The surface that this nanobody covered on its target, a bacterial L,D-transpeptidase, was mostly loops, with parts of helices and strands, and it mixed nonpolar side chains with charged ones. Every structure here was computed, and each outcome reflects a prediction about the interface rather than a measured affinity.

Target sequence: MDYETQEPQGTIVVDARHRFLYHVGGKGKATRYGTSVGKAGKTWSGEAVIGRMAKWPVWVPTPEHLAEIPNLAKHIHGMPGGPSNPMGARALYLYQGDVDTVYRIHGTHDIKLIGRTATAGCFGLLNIDVIHLYDQVEIGTRVVVLPP

Starting nanobody: QVQLVESGGGSVQAGGSLRLSCAASGQTSNVENFGWFRQAPGKEREGVAALYVQDGSTYYADSVKGRFTVSLDNAKNTVYLQMNSLKPEDTALYYCAALVTPRGLRDRGGYYSYWGQGTQVTVSA

A model of the two together, with the target as the first chain:
């Protein structure tokens, strides 16, 4: 689609306010993806790079998840990737230098969340969309999260 | 940036005990979880015990419940794994790992981003 930006080709631009994510192409073009935005994704803007990538990522429950669903404690060492894993099919981990920001672009199994506010996670895409994006990016890809 | 160094591994007869230590250094104030993992030859790495730093809650794999105890000495930034009633199937390379979540961001699920080099535990029949 048409997308005017000063960001270099290959940059990911996250527009959390409008719940879109853009992968910048050339010549004023970008691929646009619908995204869900969790609590953490609403409160952050800035620049990062992809520092780690994972297919079928492992997920560790937070204390909040354990308070609501105590049986998740069996996954304290990591829930394997799969249908029940809230990170979906892929994860892109955002870093600033050597520091893990703990912000993620990741998949989701729940299509109802796309274009909406989610209760957990950071920036969620449909699994088909995050797989497509994952195959187009690499460690070191620039990521810009726009102000909310 | 958290660095982890394990120690205390060794050889012991079945029924014996060992205490592993994991010394943490660097930006340890952001560590949410410490975890002990192990990997036997030809097997996948598995979780053994974990500790939430905030409230001291502990969790254990079923195979080690009642035999292993994880603890944290905050003054020394050192995590311990007390292993009692050891069995030959406990033979493995044991790793300490840390999950880091910056303050105000704890509502996101995490990943164990920092790992030690491992310490070998060998249990003879």
């Amino acid at each position: 689609m048409d997308y005017e930006t000063q960001e270099p080709q290959g940059t990911i631009v996250v527009d959390a306010r409008h719940r879109f994510l853009y992968h910048v192409g050339g010549k004023g073009k970008a691929t646009r993806y619908g995204t869900s935005v969790g609590k953490a994704g609403k409160t952050w803007s800035g620049e990062a790079v992809i520092g780690r990538m994972a297919k079928w990522p492992v997920w560790v429950p937070t204390p909040e998840h354990l308070a609501e669903i105590p049986n998740l404690a069996k996954h304290i060492h990591g829930m394997p990737g799969g249908p029940s894993n809230p990170m979906g099919a892929r994860a892109l981990y955002l870093y600033q230098g050597d520091v893990d920001t703990v912000y993620r672009i990741h998949g989701t199994h729940d299509i109802k969340l796309i274009g909406r506010t989610a209760t957990a996670g950071c920036f969620g895409l449909l699994n088909i969309d995050v797989i497509h994006l994952y195959d187009q990016v690499e460690i070191g890809t620039r990521v810009v999260v726009l102000p909310p | 940036q958290v660095q982890l160094v394990e120690s205390g591994g060794g050889s012991v007869q079945a029924g014996g005990s060992l205490r592993l230590s994991c010394a943490a250094s660097g930006q340890t104030s952001n560590v949410e979880n410490f975890g002990w993992f192990r990997q036997a030859p030809g097997k996948e790495r598995e979780g053994v015990a974990a500790l939430y730093v905030q409230d001291g809650s502990t969790y254990y794999a079923d195979s080690v419940k009642g035999r292993f105890t994880v603890s944290l000495d905050n003054a020394k930034n050192t995590v311990y794994l007390q292993m009692n009633s050891l069995k030959p199937e406990d033979t493995a390379l044991y790793y300490c790992a840390a999950l880091v979540t910056p303050r105000g961001l704890r509502d996101r699920g995490g990943y164990y981003s920092y790992w030690g080099q491992g310490t070998q535990v060998t249990v003879s029949a």

Residues are numbered sequentially along each chain, without an antibody scheme. In the starting model, the binder's CDR2 and nearby framework lay against target P63, L66, A73, I76 and H77, while CDR3 reached target R52, V60, Y93, V102 and Y103. Each trial was made from, and compared with, the working design, meaning the best sequence up to that point.

Trial 1, Y112T in CDR3, was predicted to leave binding about the same. The tyrosine had rested against target V60 and H77 and hydrogen-bonded to the backbone of I76. Threonine kept no steady contact, but the binder adopted a different pose, so the result did not show that the ring was dispensable in the original one. Y112 stayed.

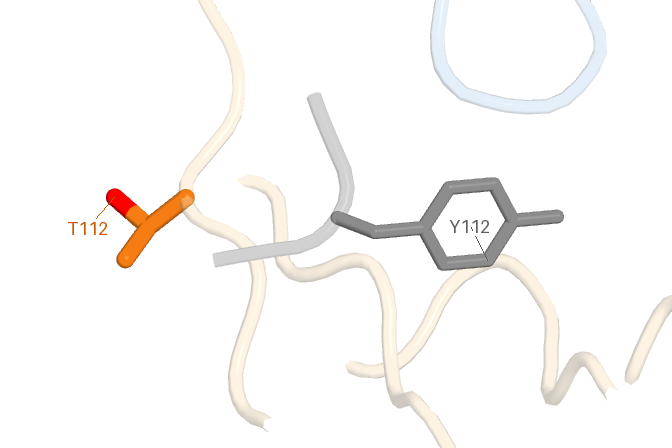
Y112T with the old binder laid onto the new pose, the old side chain gray and the new orange; target residues, blue elsewhere, are too distant to be drawn. The close-ups each come from a single predicted structure, whose polar contacts are dashed; the discussion ignores those that don't recur across predictions.

In trial 2, the CDR3 replacement Y111S was predicted to impair binding. Y111 had hydrogen-bonded to target R52 and lain against both R52 and Y93. With serine, the binder could not be placed reliably, probably because so short a side chain offered neither the ring's surface nor its reach.

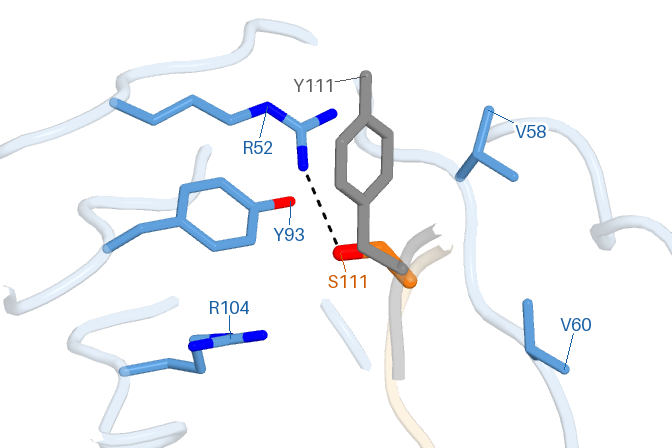
Y111S beside target R52, V58, V60, Y93 and R104.

Trial 3 made A50V in CDR2, which was predicted to impair binding severely. The alanine had fitted against target I76 and H77, and the variant had no dependable pose. Valine is nonpolar too, so the likely problem was a lack of room for its branched side chain.

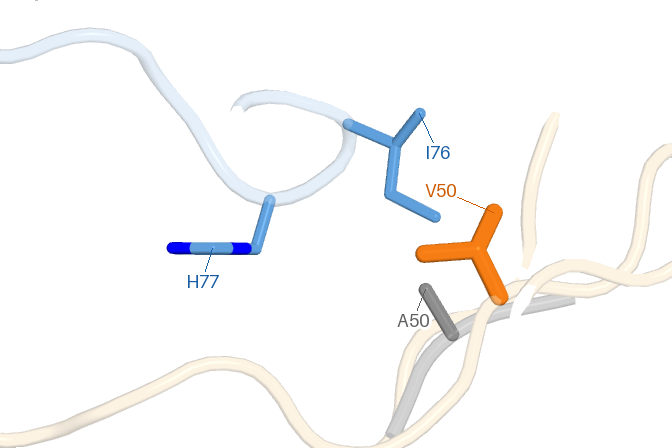
A50V with target I76 and H77.

L105R, in CDR3, was predicted to impair binding in trial 4. Leucine had leaned on the ring of target Y103, whereas arginine left the complex uncertain. A compact nonpolar side chain may have suited that aromatic surface better than a long, charged one.

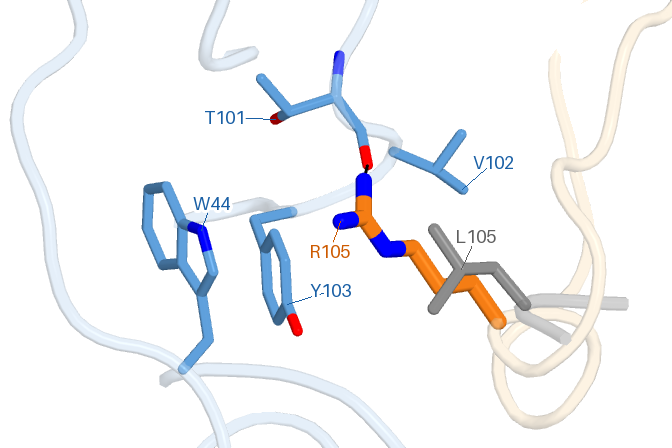
L105R near target W44, T101, V102 and Y103.

Trial 5 introduced S113E in CDR3 and was predicted to impair binding greatly. Serine had only grazed target D100. No trustworthy pose emerged for the variant, but glutamate would plausibly have brought extra bulk and a repelling negative charge next to that aspartate.

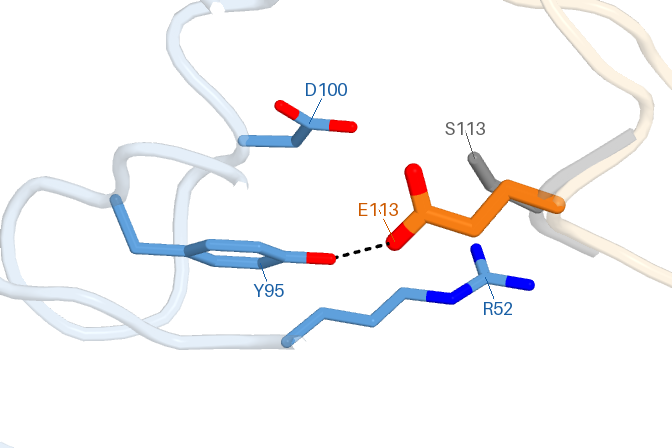
S113E with target R52, Y95 and D100.

Trial 6 combined Y52D in CDR2 with L105P, R106D and Y111D in CDR3, a set predicted to impair binding severely. Binder Y52 had hydrogen-bonded to the backbone of target P61 and covered P63, L66 and I76. Binder L105 had met target Y103, R106 had brushed target T62, and Y111 had engaged target R52 and Y93. The variant could not be positioned with confidence. Trading two contacting rings for small acids probably cost packing, though no single replacement could be blamed.

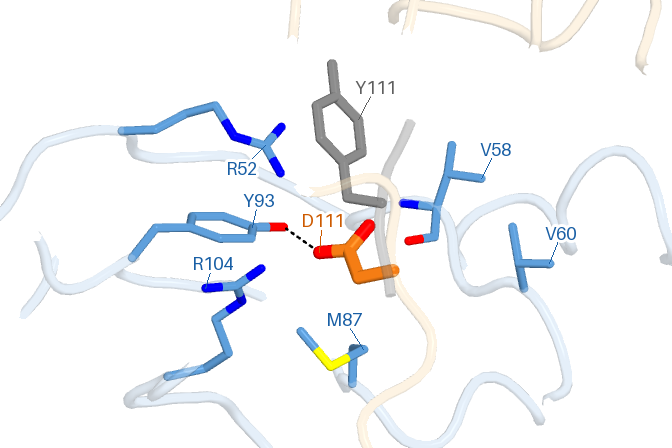
Y111D among target R52, V58, V60, M87, Y93 and R104.

For trial 7, R108E in CDR3, predicted binding hardly changed. Arginine had contacted target V102 and C122 and hydrogen-bonded to the V102 backbone. The variant sat differently, with the backbone of E108 bonding to target R52. This alternative arrangement brought no advantage and was not kept.

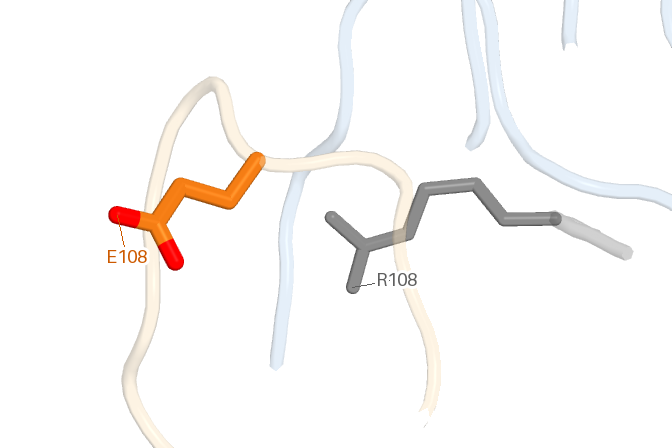
R108E with the old binder laid onto the new pose and no target residue near enough to draw.

In trial 8, E32R in CDR1, Y52K in CDR2, and V100E and Y112H in CDR3 were together predicted to impair binding sharply. Binder E32 had only skirted target T62 and P63, as binder V100 had target V102, while the two tyrosines had supplied both packing and hydrogen bonds. Their loss was a plausible cause, but the variant had no reliable pose and the four effects could not be separated.

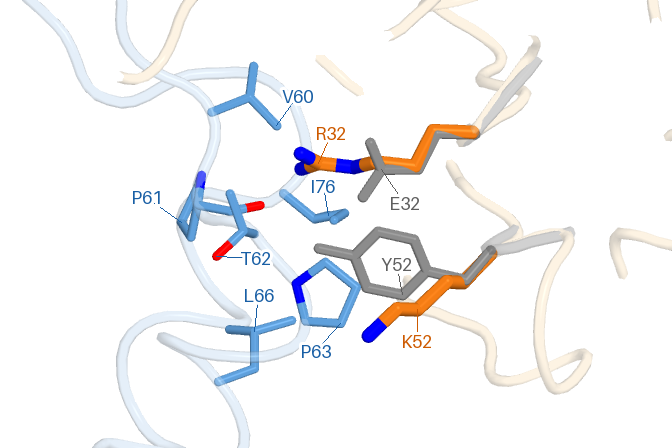
Y52K and E32R, with the variant laid onto the earlier pose, near target P61, T62, P63, L66 and I76.

Trial 9, E32N in CDR1, left predicted binding essentially unchanged. Glutamate had lain at the fringe of target T62 and P63, and asparagine made no lasting contact, although binder Y52 gained one with T62. The negative charge apparently contributed little, and the replacement was not carried forward.

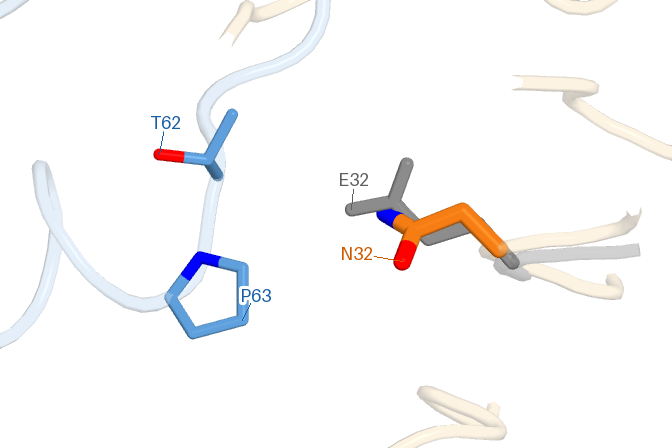
E32N beside target T62 and P63.

The CDR2 replacement Y52F made little difference to predicted binding in trial 10. Phenylalanine lost the hydrogen bond to the backbone of target P61 but still covered P63, L66 and I76. This suggested that the ring mattered more than the hydroxyl on this nonpolar patch. The working design kept its tyrosine.

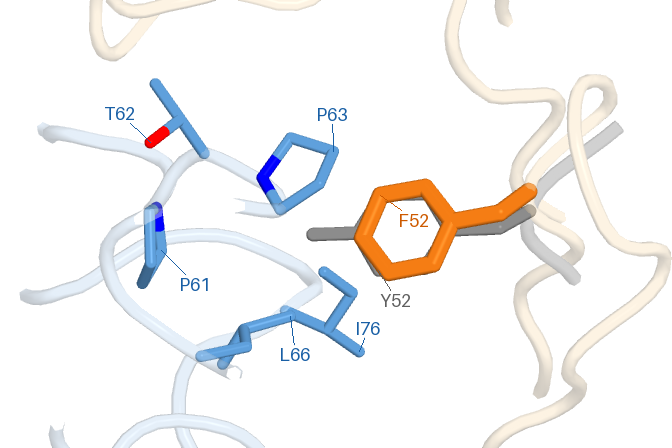
Y52F with target P61, T62, P63, L66 and I76.

Trial 11 placed G109F in CDR3 and was predicted to impair binding heavily. Glycine had made only glancing contact with target W59, V60 and T62, and the variant found no convincing pose. The loop may have needed glycine's small size or its backbone freedom here.

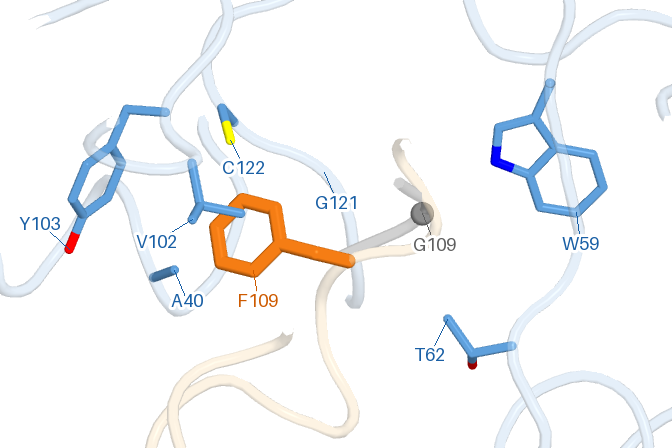
G109F near target W59, T62, V102, Y103 and C122.

In trial 12, D107E in CDR3 was predicted to impair binding. Aspartate had lightly touched target K39, T62, E64 and H65; with glutamate, the binder's placement became uncertain. The longer side chain might have carried its negative charge closer to target E64, but such faint contacts could not settle the cause.

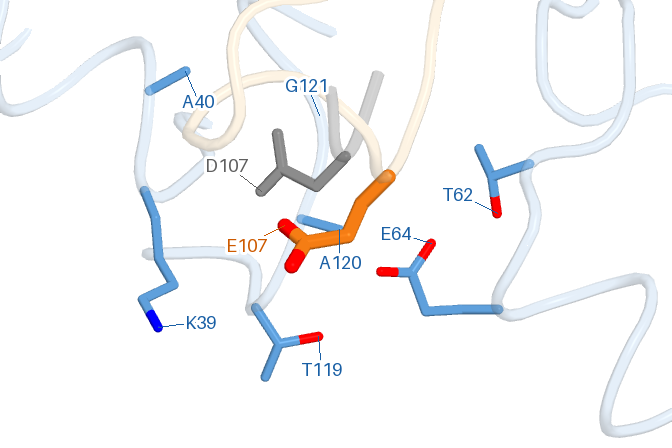
D107E with target K39, A40, T62, E64 and A120.

G109L, the CDR3 replacement in trial 13, was predicted to impair binding severely. Glycine's light contacts with target W59, V60 and T62 again gave way to an unreliable pose. An aliphatic side chain thus fared like an aromatic one, consistent with a limit on space or backbone shape.

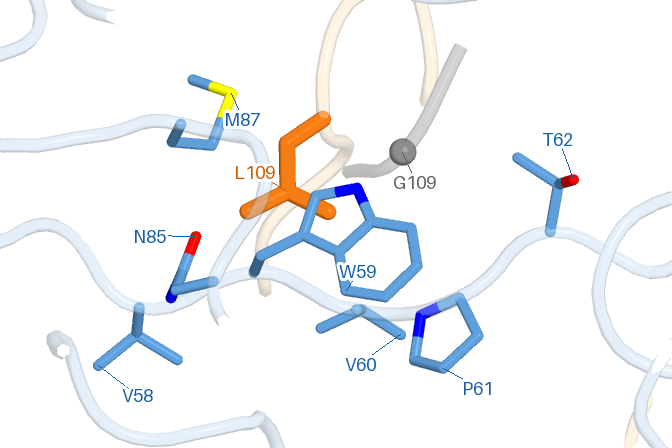
G109L, with the variant laid onto the earlier pose, near target V58, W59, V60, P61 and T62.

Trial 14 made D107N in CDR3, which was predicted to improve binding. Contact remained light, now with target T62, E64 and A120, and did not itself explain the gain. Asparagine is about the size of aspartate but neutral, so relief of repulsion from target E64 would fit both this result and that of D107E. The variant became the working design.

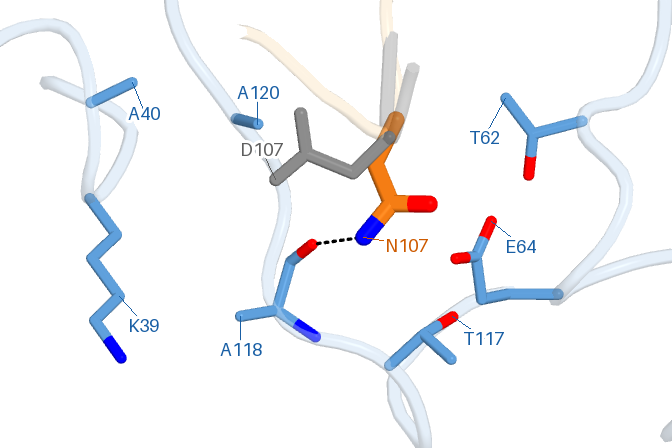
D107N with target K39, A40, T62, E64 and A120.

In trial 15, P102R in CDR3 was predicted to improve binding greatly. Proline had contacted only target V102. Arginine lay along target V102 and Y103 and hydrogen-bonded to the backbone of T101, while binder L105 also gained contact with V102. A longer reach, and perhaps release from proline's rigidity, seemed to let CDR3 cover more of this target loop. The replacement joined D107N in the working design.

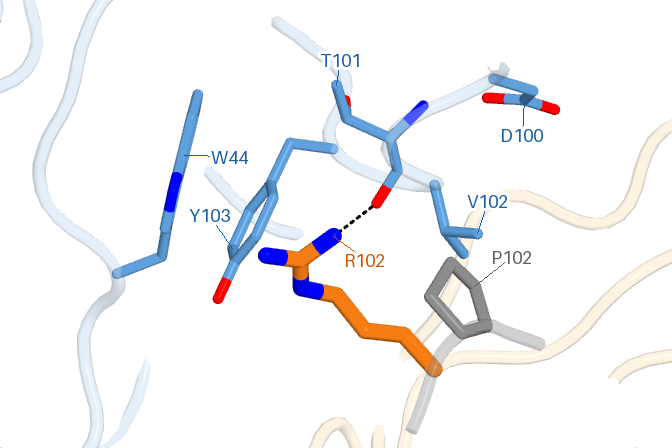
P102R beside target W44, D100, T101, V102 and Y103.

Trial 16 brought together N33L in CDR1 and L99T, R102F and R108Y in CDR3, and the combination was predicted to improve binding. Binder L33 settled against target I76, which asparagine had only brushed, whereas T99 gave up most of leucine's contact with target V60. F102 lost arginine's hydrogen bond and its contact with target Y103, and lay against target V99, T101 and V102.

By then, binder R108 had been bonding through its backbone to target W59 and resting on T62 and V102; Y108 kept only the bond. Elsewhere, binder R106 gained contact with target E64. The new nonpolar packing may have outweighed the losses, but no replacement could be credited alone. All four entered the working design.

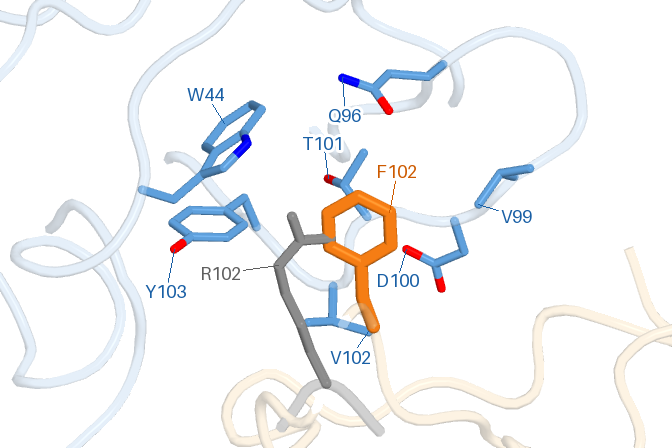
R102F among target W44, V99, T101, V102 and Y103.

Trial 17, G110L in CDR3, was predicted to impair binding. Leucine preserved glycine's backbone-to-backbone hydrogen bond with target V60 and added packing against V60, P61 and T62, while binder Y108 reached target A120. However, binder N107 and the G109 backbone lost their hydrogen bonds to target R104, and binder Y114 lost its bond to the backbone of target D98. Accommodating leucine probably shifted the loop, gaining local packing at the expense of polar contacts. G110 was retained.

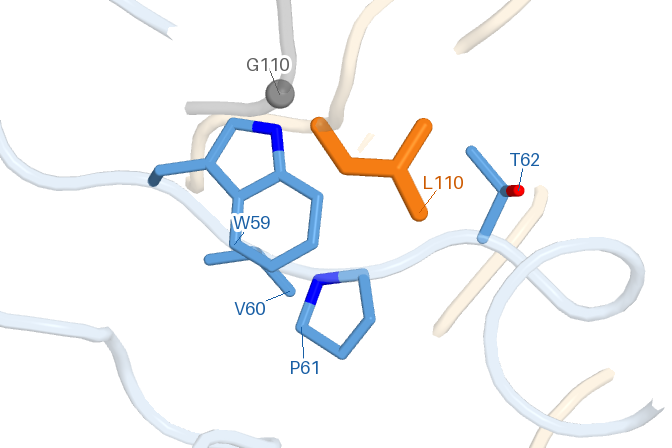
G110L against target W59, V60, P61 and T62.

The best design overall came from trial 16 and differed from the start by N33L, L99T, P102F, D107N and R108Y. It was predicted to bind far better than the starting nanobody, with a confidently modelled interface.

Final sequence: QVQLVESGGGSVQAGGSLRLSCAASGQTSNVELFGWFRQAPGKEREGVAALYVQDGSTYYADSVKGRFTVSLDNAKNTVYLQMNSLKPEDTALYYCAATVTFRGLRNYGGYYSYWGQGTQVTVSA

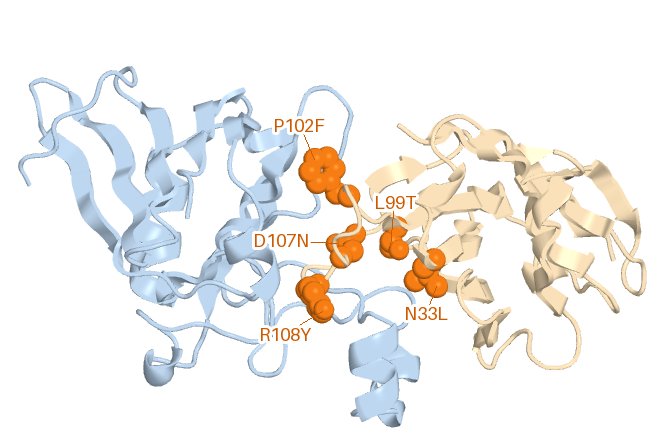
The whole final complex, with the target pale blue, the binder pale orange and the side chains that differ from the start as orange spheres.

For this target, the predictions favored nonpolar cover over two patches. Around target P63, L66, I76 and H77, that meant a small binder A50 and an aromatic ring at position 52, accompanied in the final model by L33, F37, Y59 and Y112. On the target loop from V99 to Y103, it meant binder L105 and a large side chain at position 102, either arginine or, as tested only in combination, phenylalanine.

The predictions also favored a closely fitted, hydrogen-bonded CDR3: neutral N107 facing target R104, glycines at 109 and 110 bonding through their backbones to target R104 and V60, and Y111 against target R52 and Y93. In the final model, binder R106 added a salt bridge to target E64, and binder S113 and Y114 bonded to target D100. The changes to avoid were added bulk at binder positions 50, 109 and 110, arginine at 105, loss of the ring at 111, and acidic side chains at 107 or 113, near the target's own E64 and D100.